The binder covers a mostly helical surface of a Staphylococcus helix-turn-helix (HTH) domain protein that binds the mecA promoter region. This surface takes in a short loop, the helices on either side of it and a patch from later in the chain. All structures and binding outcomes here come from computation, and none has been measured.

Target sequence: MDRQSFTDLIQTKFKMVRIEAGYTQDTMAQTIGLSKKTLVQIEKERVLPNWTTCISICALFRDSEVLNSTFGCDPLEIVSNNFKKSLCISKPCTNK

Starting nanobody: QVQLQESGGGSVQAGGSLKLSCAASGRTFSDYVVGWFRQAPGQDREFVATIESDGDTEYADSVKGRFTISRDNAKNTGYLQMNSLKPEDTAVYYCAAWRESDEPGRRPRKYWGQGTQVTVSS

Co-folded model of the target and the binder:
């Protein structure tokens, strides 16, 4: 899954993940470190969540039925695979 | 302390309609979120729809335009109107209710019904 598709899925599922977890917009924003204004715009699909927000959702809501069903696997595996791919493309480790 | 009972499930032909009810007892649930979830055999439980205490609704993409969630706080009951049913809507449908958390990082207790079967034939 490429980063754009991942970001789009997180945006699309964002409100569902919040409601599933039982957070208000205020408490969700405080939990994940966003302003309420930004959170509202993401839920209205007017703003894409940035990369760090997407990772935070996967980490803090790893147990979400919405996320697990959407990805078909552990949400942190999606994040890890993106990170490992990036490292492999970028440079060999350790010899420097 | 909240007890939920679903009703209104059954078998229908594709294109048909059903209306599910979720009756709460033990407490009024006017300040609760009411949600509907479903689980088909061999699949993970899937979010279907929610209605917040203020009437704000959210739907899964797979049901938008076909399903309508509603609530009657005077009757302590939530509803899911399901129109244009498809065979892929076949599942056990669960009602759930919870209060929204006022503490960051703390999730509320969810109360679940026992589920009601919906079967949609081709």
């Amino acid at each position: 899954m490429d980063r754009q598709s991942f970001t789009d899925l997180i945006q699309t599922k964002f409100k569902m993940v919040r409601i599933e977890a039982g957070y208000t917009q205020d408490t969700m924003a405080q939990t994940i470190g966003l302003s309420k204004k930004t959170l509202v715009q993401i839920e209205k699909e007017r703003v894409l969540p940035n990369w760090t927000t997407c990772i935070s959702i996967c980490a803090l809501f790893r147990d979400s039925e919405v996320l697990n069903s959407t990805f078909g696997c552990d949400p942190l595996e999606i994040v890890s695979n993106n990170f490992k791919k990036s490292l492999c493309i970028s440079k060999p480790c350790t010899n420097k | 302390q909240v007890q939920l009972q679903e009703s209104g499930g059954g078998s229908v032909q594709a294109g048909g309609s059903l209306k599910l009810s979720c009756a709460a007892s033990g407490r009024t649930f006017s300040d609760y979120v009411v949600g509907w979830f479903r689980q088909a055999p061999g699949q993970d439980r899937e979010f279907v729809a929610t209605i917040e205490s203020d009437g704000d609704t959210e739907y899964a993409d797979s049901v938008k335009g076909r399903f309508t969630i509603s609530r009657d706080n005077a009757k302590n009951t939530g509803y899911l109107q399901m129109n244009s049913l498809k065979p892929e809507d076949t599942a056990v449908y669960y009602c759930a209710a919870w209060r929204e958390s006022d503490e960051p990082g703390r999730r509320p207790r969810k109360y679940w019904g026992q589920g009601t079967q919906v079967t949609v034939s081709s």

Numbering runs sequentially along each chain, with no antibody scheme. In the starting model, the binder's CDR2 lies against target K15, M16 and I19, and its framework meets target E65 and V66. CDR3 follows the target's G22, Y23 and T24 loop and reaches T27, Q30, T31 and L60 to D63. Each variant mutates the binder and is compared with the reference, the best design up to that point.

P104G+P108E is predicted to be severely damaging. In the reference, these CDR3 prolines rest against target Q30 and G22 respectively, whereas the variant cannot be placed reliably. Losing both rings may loosen the loop, but the effects of the two mutations cannot be separated.

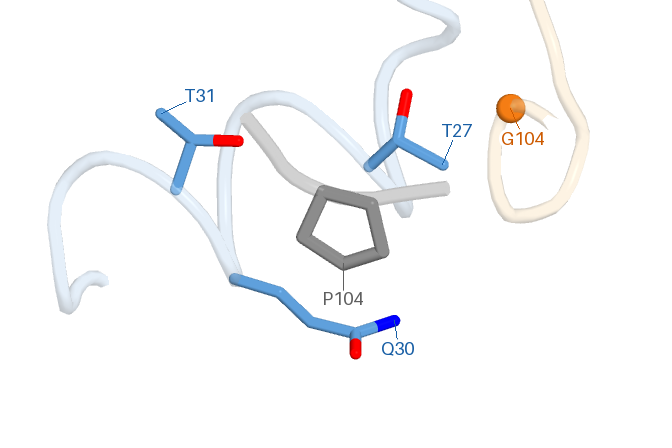
P104G laid onto the reference pose near target T27, Q30 and T31, with the old side chain gray, the new one orange and target residues blue. Dashes in these pictures mark polar contacts in a single prediction; the discussion ignores those that don't recur across predictions.

R107H is also predicted to be highly damaging. The CDR3 arginine lies against target Y23 and F61, hydrogen-bonds to the L60 backbone and forms a salt bridge with D63. Histidine, shorter and mostly neutral, probably cannot span these partners, and its binding geometry is uncertain.

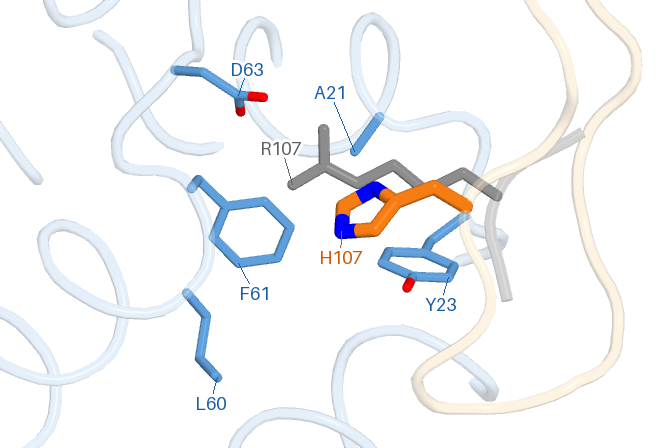
R107H beside target A21, Y23, L60, F61 and D63.

For Y59R, the prediction is damaging. Tyrosine and arginine alike only graze target M16 from this CDR2 position, so the contacts do not explain the loss.

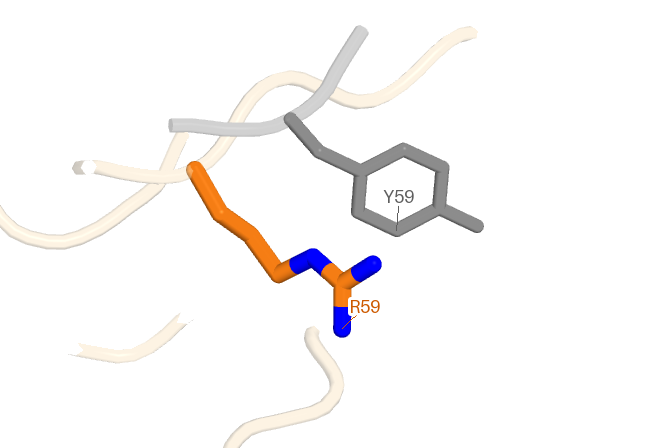
Y59R, with no target residue close enough to be drawn.

V33P is predicted to be very damaging. The CDR1 valine makes only a glancing contact with target I19, yet the variant has no dependable placement. Valine may help shape the binding face in a way that proline, with its constrained backbone, cannot.

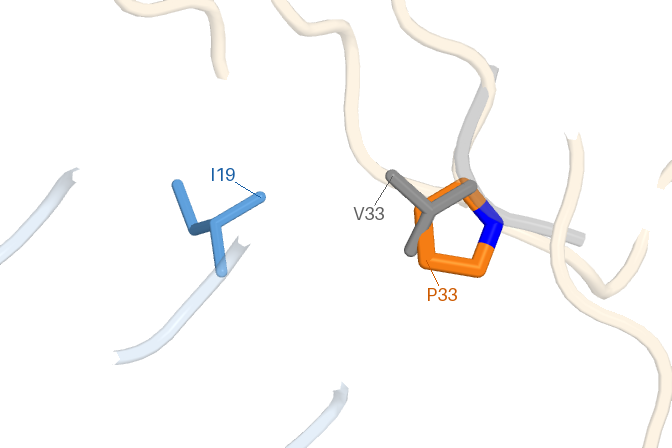
V33P laid onto the reference pose near target I19.

E52D+D102F is predicted to be tolerated, with essentially no change. Neither acid at CDR2 position 52 holds a steady target contact. In CDR3, phenylalanine settles against target T24 where aspartate only brushed T27, while binder D56 loses its salt bridge to target K15. The gain and loss may cancel, and the reference stays.

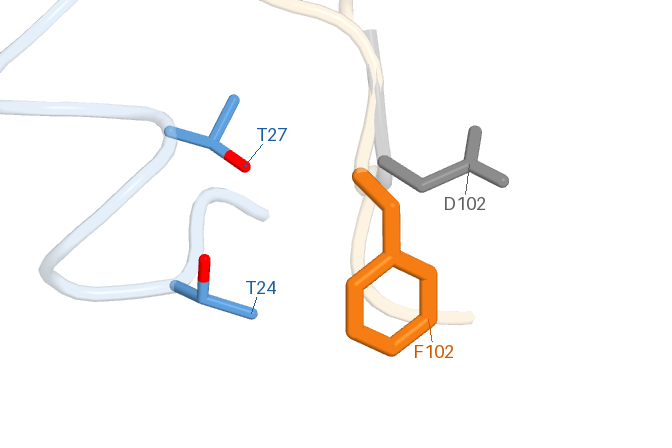
D102F beside target T24 and T27.

The prediction for V33N is strongly damaging. Valine's light touch on target I19 again gives way to an uncertain complex. Asparagine has none of proline's backbone restrictions, so the two results together suggest that valine's branched, nonpolar side chain itself matters.

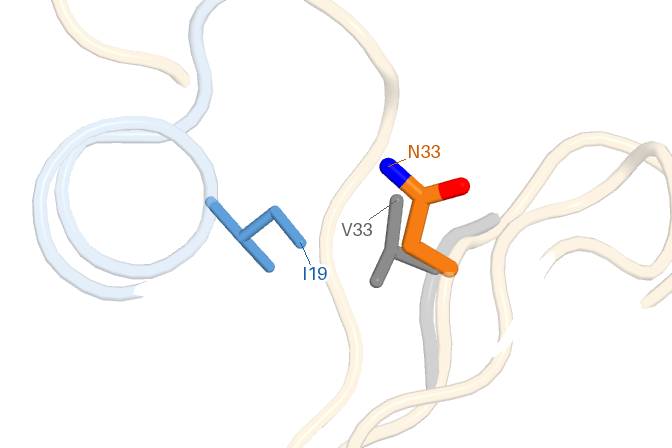
V33N laid onto the reference pose near target I19.

R107P is predicted to be damaging, though less so than histidine was. The model gives no trustworthy arrangement for the variant. Like histidine, proline lacks the length and positive charge with which arginine reaches target L60 and D63, a plausible common cause.

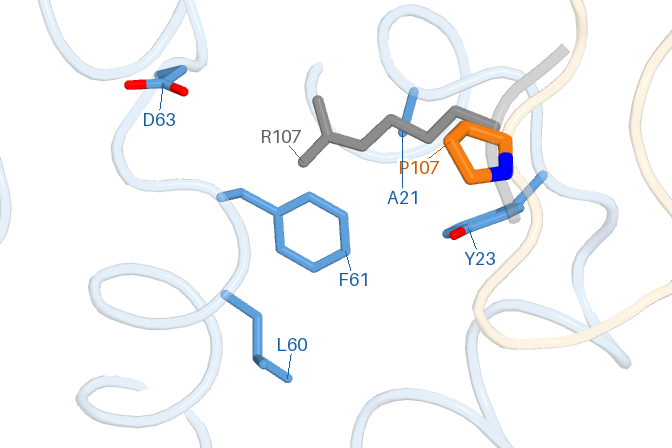
R107P beside target A21, Y23, L60, F61 and D63.

D56Y+Y59F comes out as damaging in the prediction. It removes the CDR2 carboxylate that pairs with target K15, along with the hydroxyl of a tyrosine that skims target M16. Where the variant sits is unclear. The lost charge pair is a candidate cause, but E52D+D102F lost that bridge without net harm, and neither mutation is isolated here.

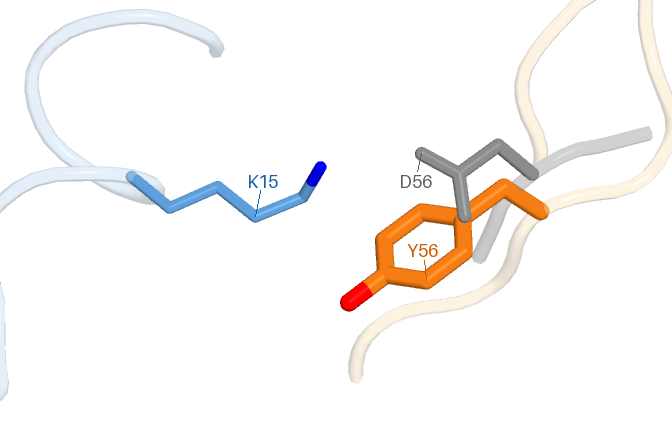
D56Y beside target K15.

P104Y is predicted to be heavily damaging. A compact ring against target Q30 becomes a bulky aromatic, and the model no longer settles on a binding mode. This single mutation shows that position 104 is sensitive even with binder P108 intact.

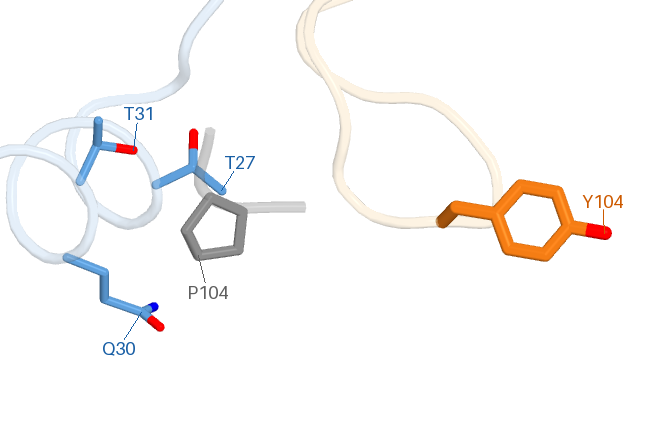
P104Y laid onto the reference pose near target T27, Q30 and T31.

With P104T, the predicted effect is again very damaging. Threonine is close in size to the proline that meets target Q30, yet it too leaves the placement unresolved. Bulk alone is therefore an unlikely explanation, and proline's hold on the CDR3 backbone fits all the variants here better.

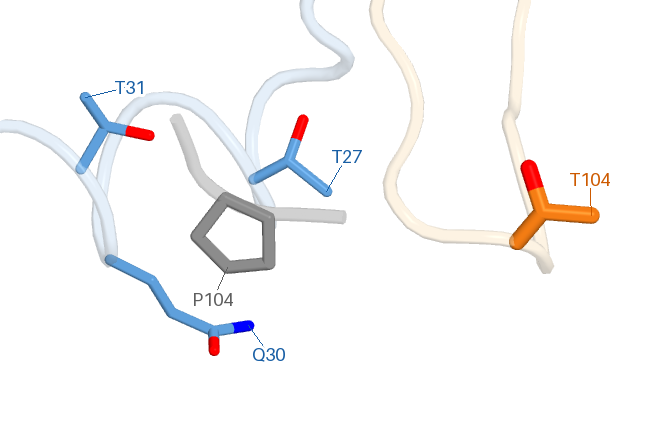
P104T laid onto the reference pose near target T27, Q30 and T31.

T50L is predicted to be advantageous. Both residues contact target I19 from CDR2, but leucine offers a larger, wholly nonpolar surface, and binder V33 now fits against I19 too. Better burial of that isoleucine probably outweighs two lost packing contacts, binder E58 with target K15 and binder S101 with target Y23. This variant becomes the reference.

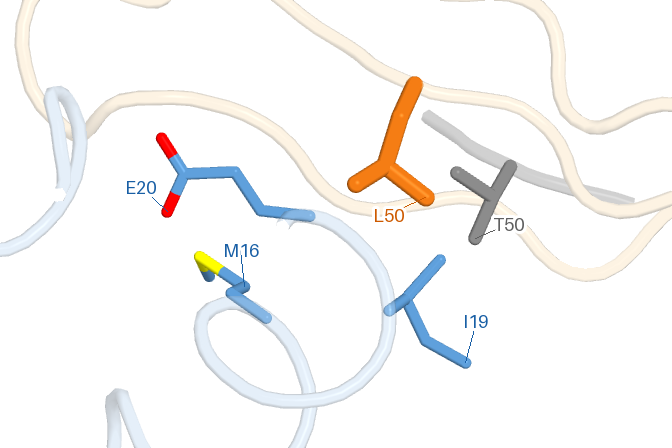
T50L beside target M16, I19 and E20.

On that background, R107Y is predicted to be severely damaging. Arginine's contacts with target Y23, L60 and D63 give way to a complex that cannot be modelled with confidence. Tyrosine is large and can hydrogen-bond, but it offers D63 no positive charge, which suggests that size is not enough.

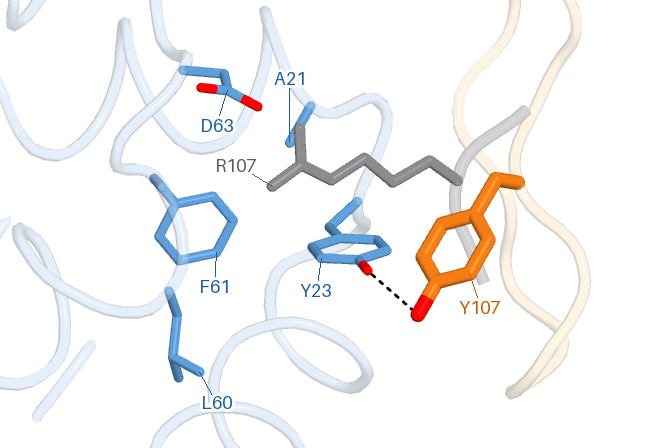
R107Y beside target A21, Y23, L60, F61 and D63.

E58L+D102L is predicted to be advantageous. In the current reference, the CDR2 glutamate lies against target M16 alone. Leucine there contacts both K15 and M16, and binder F47 also closes onto M16. At position 102, leucine only skims target T24 and T27, as aspartate did. The visible changes center on position 58, but removing either acid could contribute, so neither mutation can take the credit. Both are carried forward.

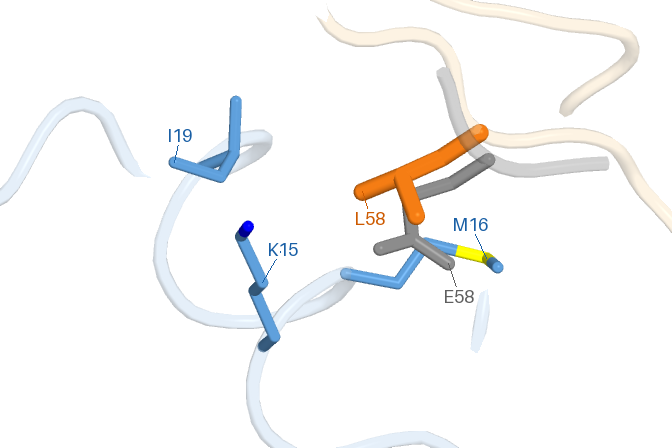
E58L beside target K15, M16 and I19.

The prediction for E100L is advantageous as well. Glutamate at this CDR3 position contacts only target T24, while leucine spreads across G22, Y23 and T24. An uncharged side chain plausibly covers this loop at a lower cost in shed water. Binder R107 loses a contact with target A21, but the variant still becomes the reference.

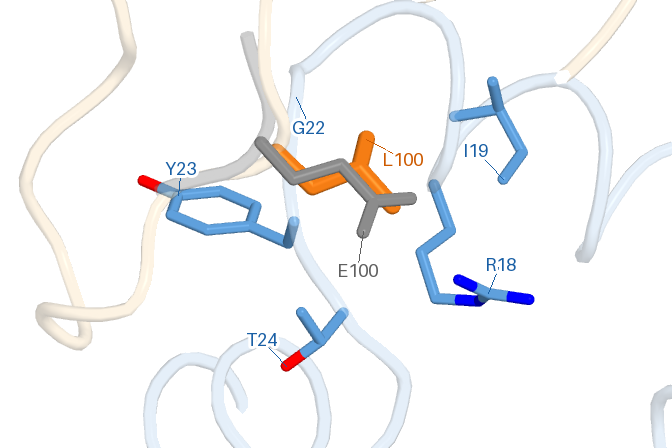
E100L beside target R18, I19, G22, Y23 and T24.

L100A is predicted to be strongly damaging. Alanine hardly reaches target G22 and T24 and loses Y23, and the return of binder R107 to target A21 does not compensate. Leucine's advantage thus seems to depend on filling the space over the loop as well as on being uncharged. L100 stays.

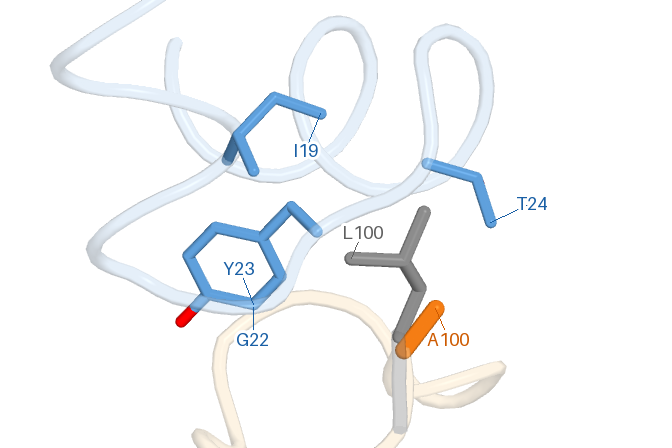
L100A beside target I19, G22, Y23 and T24.

R107E is predicted to be damaging. This variant keeps a defined placement, with glutamate against target A21 and Y23 and its backbone hydrogen-bonded to Y23. However, the hydrogen bond to target L60 and the salt bridge with D63 are gone. As with the other replacements, the likely deficit is arginine's long, positively charged reach.

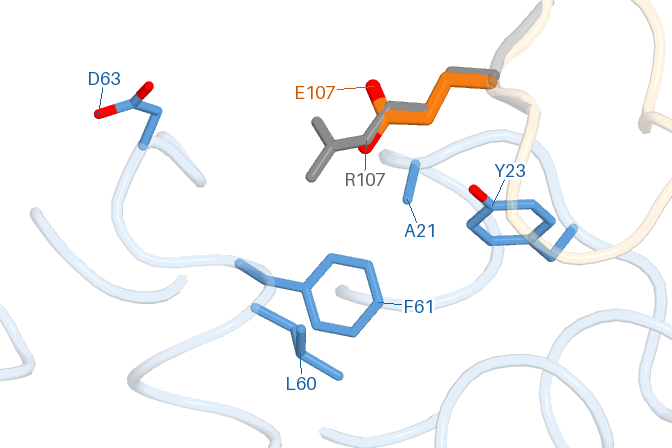
R107E beside target A21, Y23, L60, F61 and D63.

L58S is predicted to be tolerated, with no clear change. Serine keeps the contact with target M16 and gives up the one with K15. Leucine's extra packing therefore seems dispensable, and the earlier paired gain may owe more to losing an acid or to D102L. The reference keeps L58.

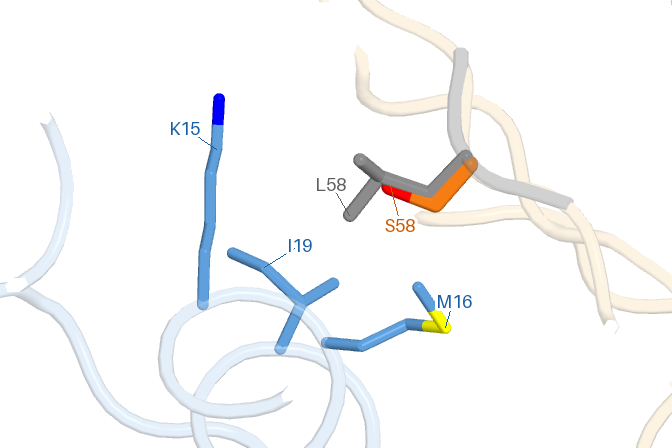
L58S beside target K15, M16 and I19.

The best design overall carries T50L+E58L+E100L+D102L. It is predicted to bind far better than the starting nanobody, and its interface is modelled with confidence.

Final nanobody: QVQLQESGGGSVQAGGSLKLSCAASGRTFSDYVVGWFRQAPGQDREFVALIESDGDTLYADSVKGRFTISRDNAKNTGYLQMNSLKPEDTAVYYCAAWRLSLEPGRRPRKYWGQGTQVTVSS

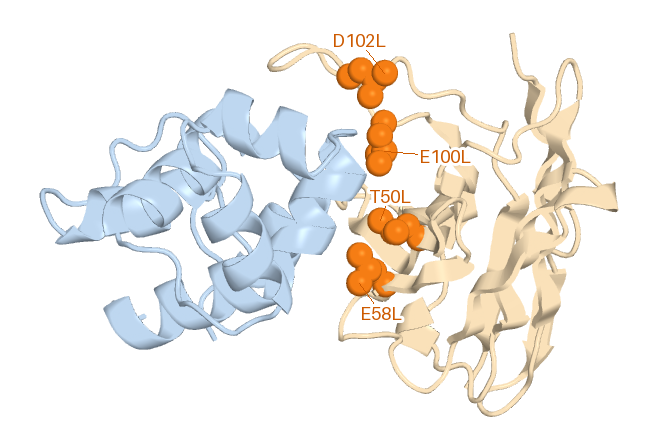
The whole final complex, with the target pale blue, the binder pale orange and the side chains that differ from the start shown as orange spheres.

Against this target, the predictions favor nonpolar cover at two sites. Target I19 is surrounded by binder V33, L50, E52 and W98, with leucine preferred to threonine at 50 and valine preferred to proline or asparagine at 33. The target's G22 to T24 loop suits a nonpolar side chain of leucine's size at binder position 100. Position 58, against target M16, accepts leucine or serine, and the benefit of leucine at 102 remains unproven.

The predictions also favor keeping the CDR3 geometry. Binder P104 sits against target T27 and Q30, and binder R107 links target Y23, L60 and D63 better than any replacement tried. Around them, binder W98, S101, G105, R106 and K110 form hydrogen bonds that involve the backbone of one or both chains. Modelled salt bridges join binder R45 to target E65, binder E52 and D56 to target K15, and binder D61 to target K13, though their individual worth is untested.

The changes the predictions disfavor are replacing binder V33, P104 or R107, shrinking L100 to alanine or returning it to glutamate, and making Y59R or D56Y+Y59F. The results at V33 and Y59 also caution against treating a residue as free to change merely because it has little contact with the target.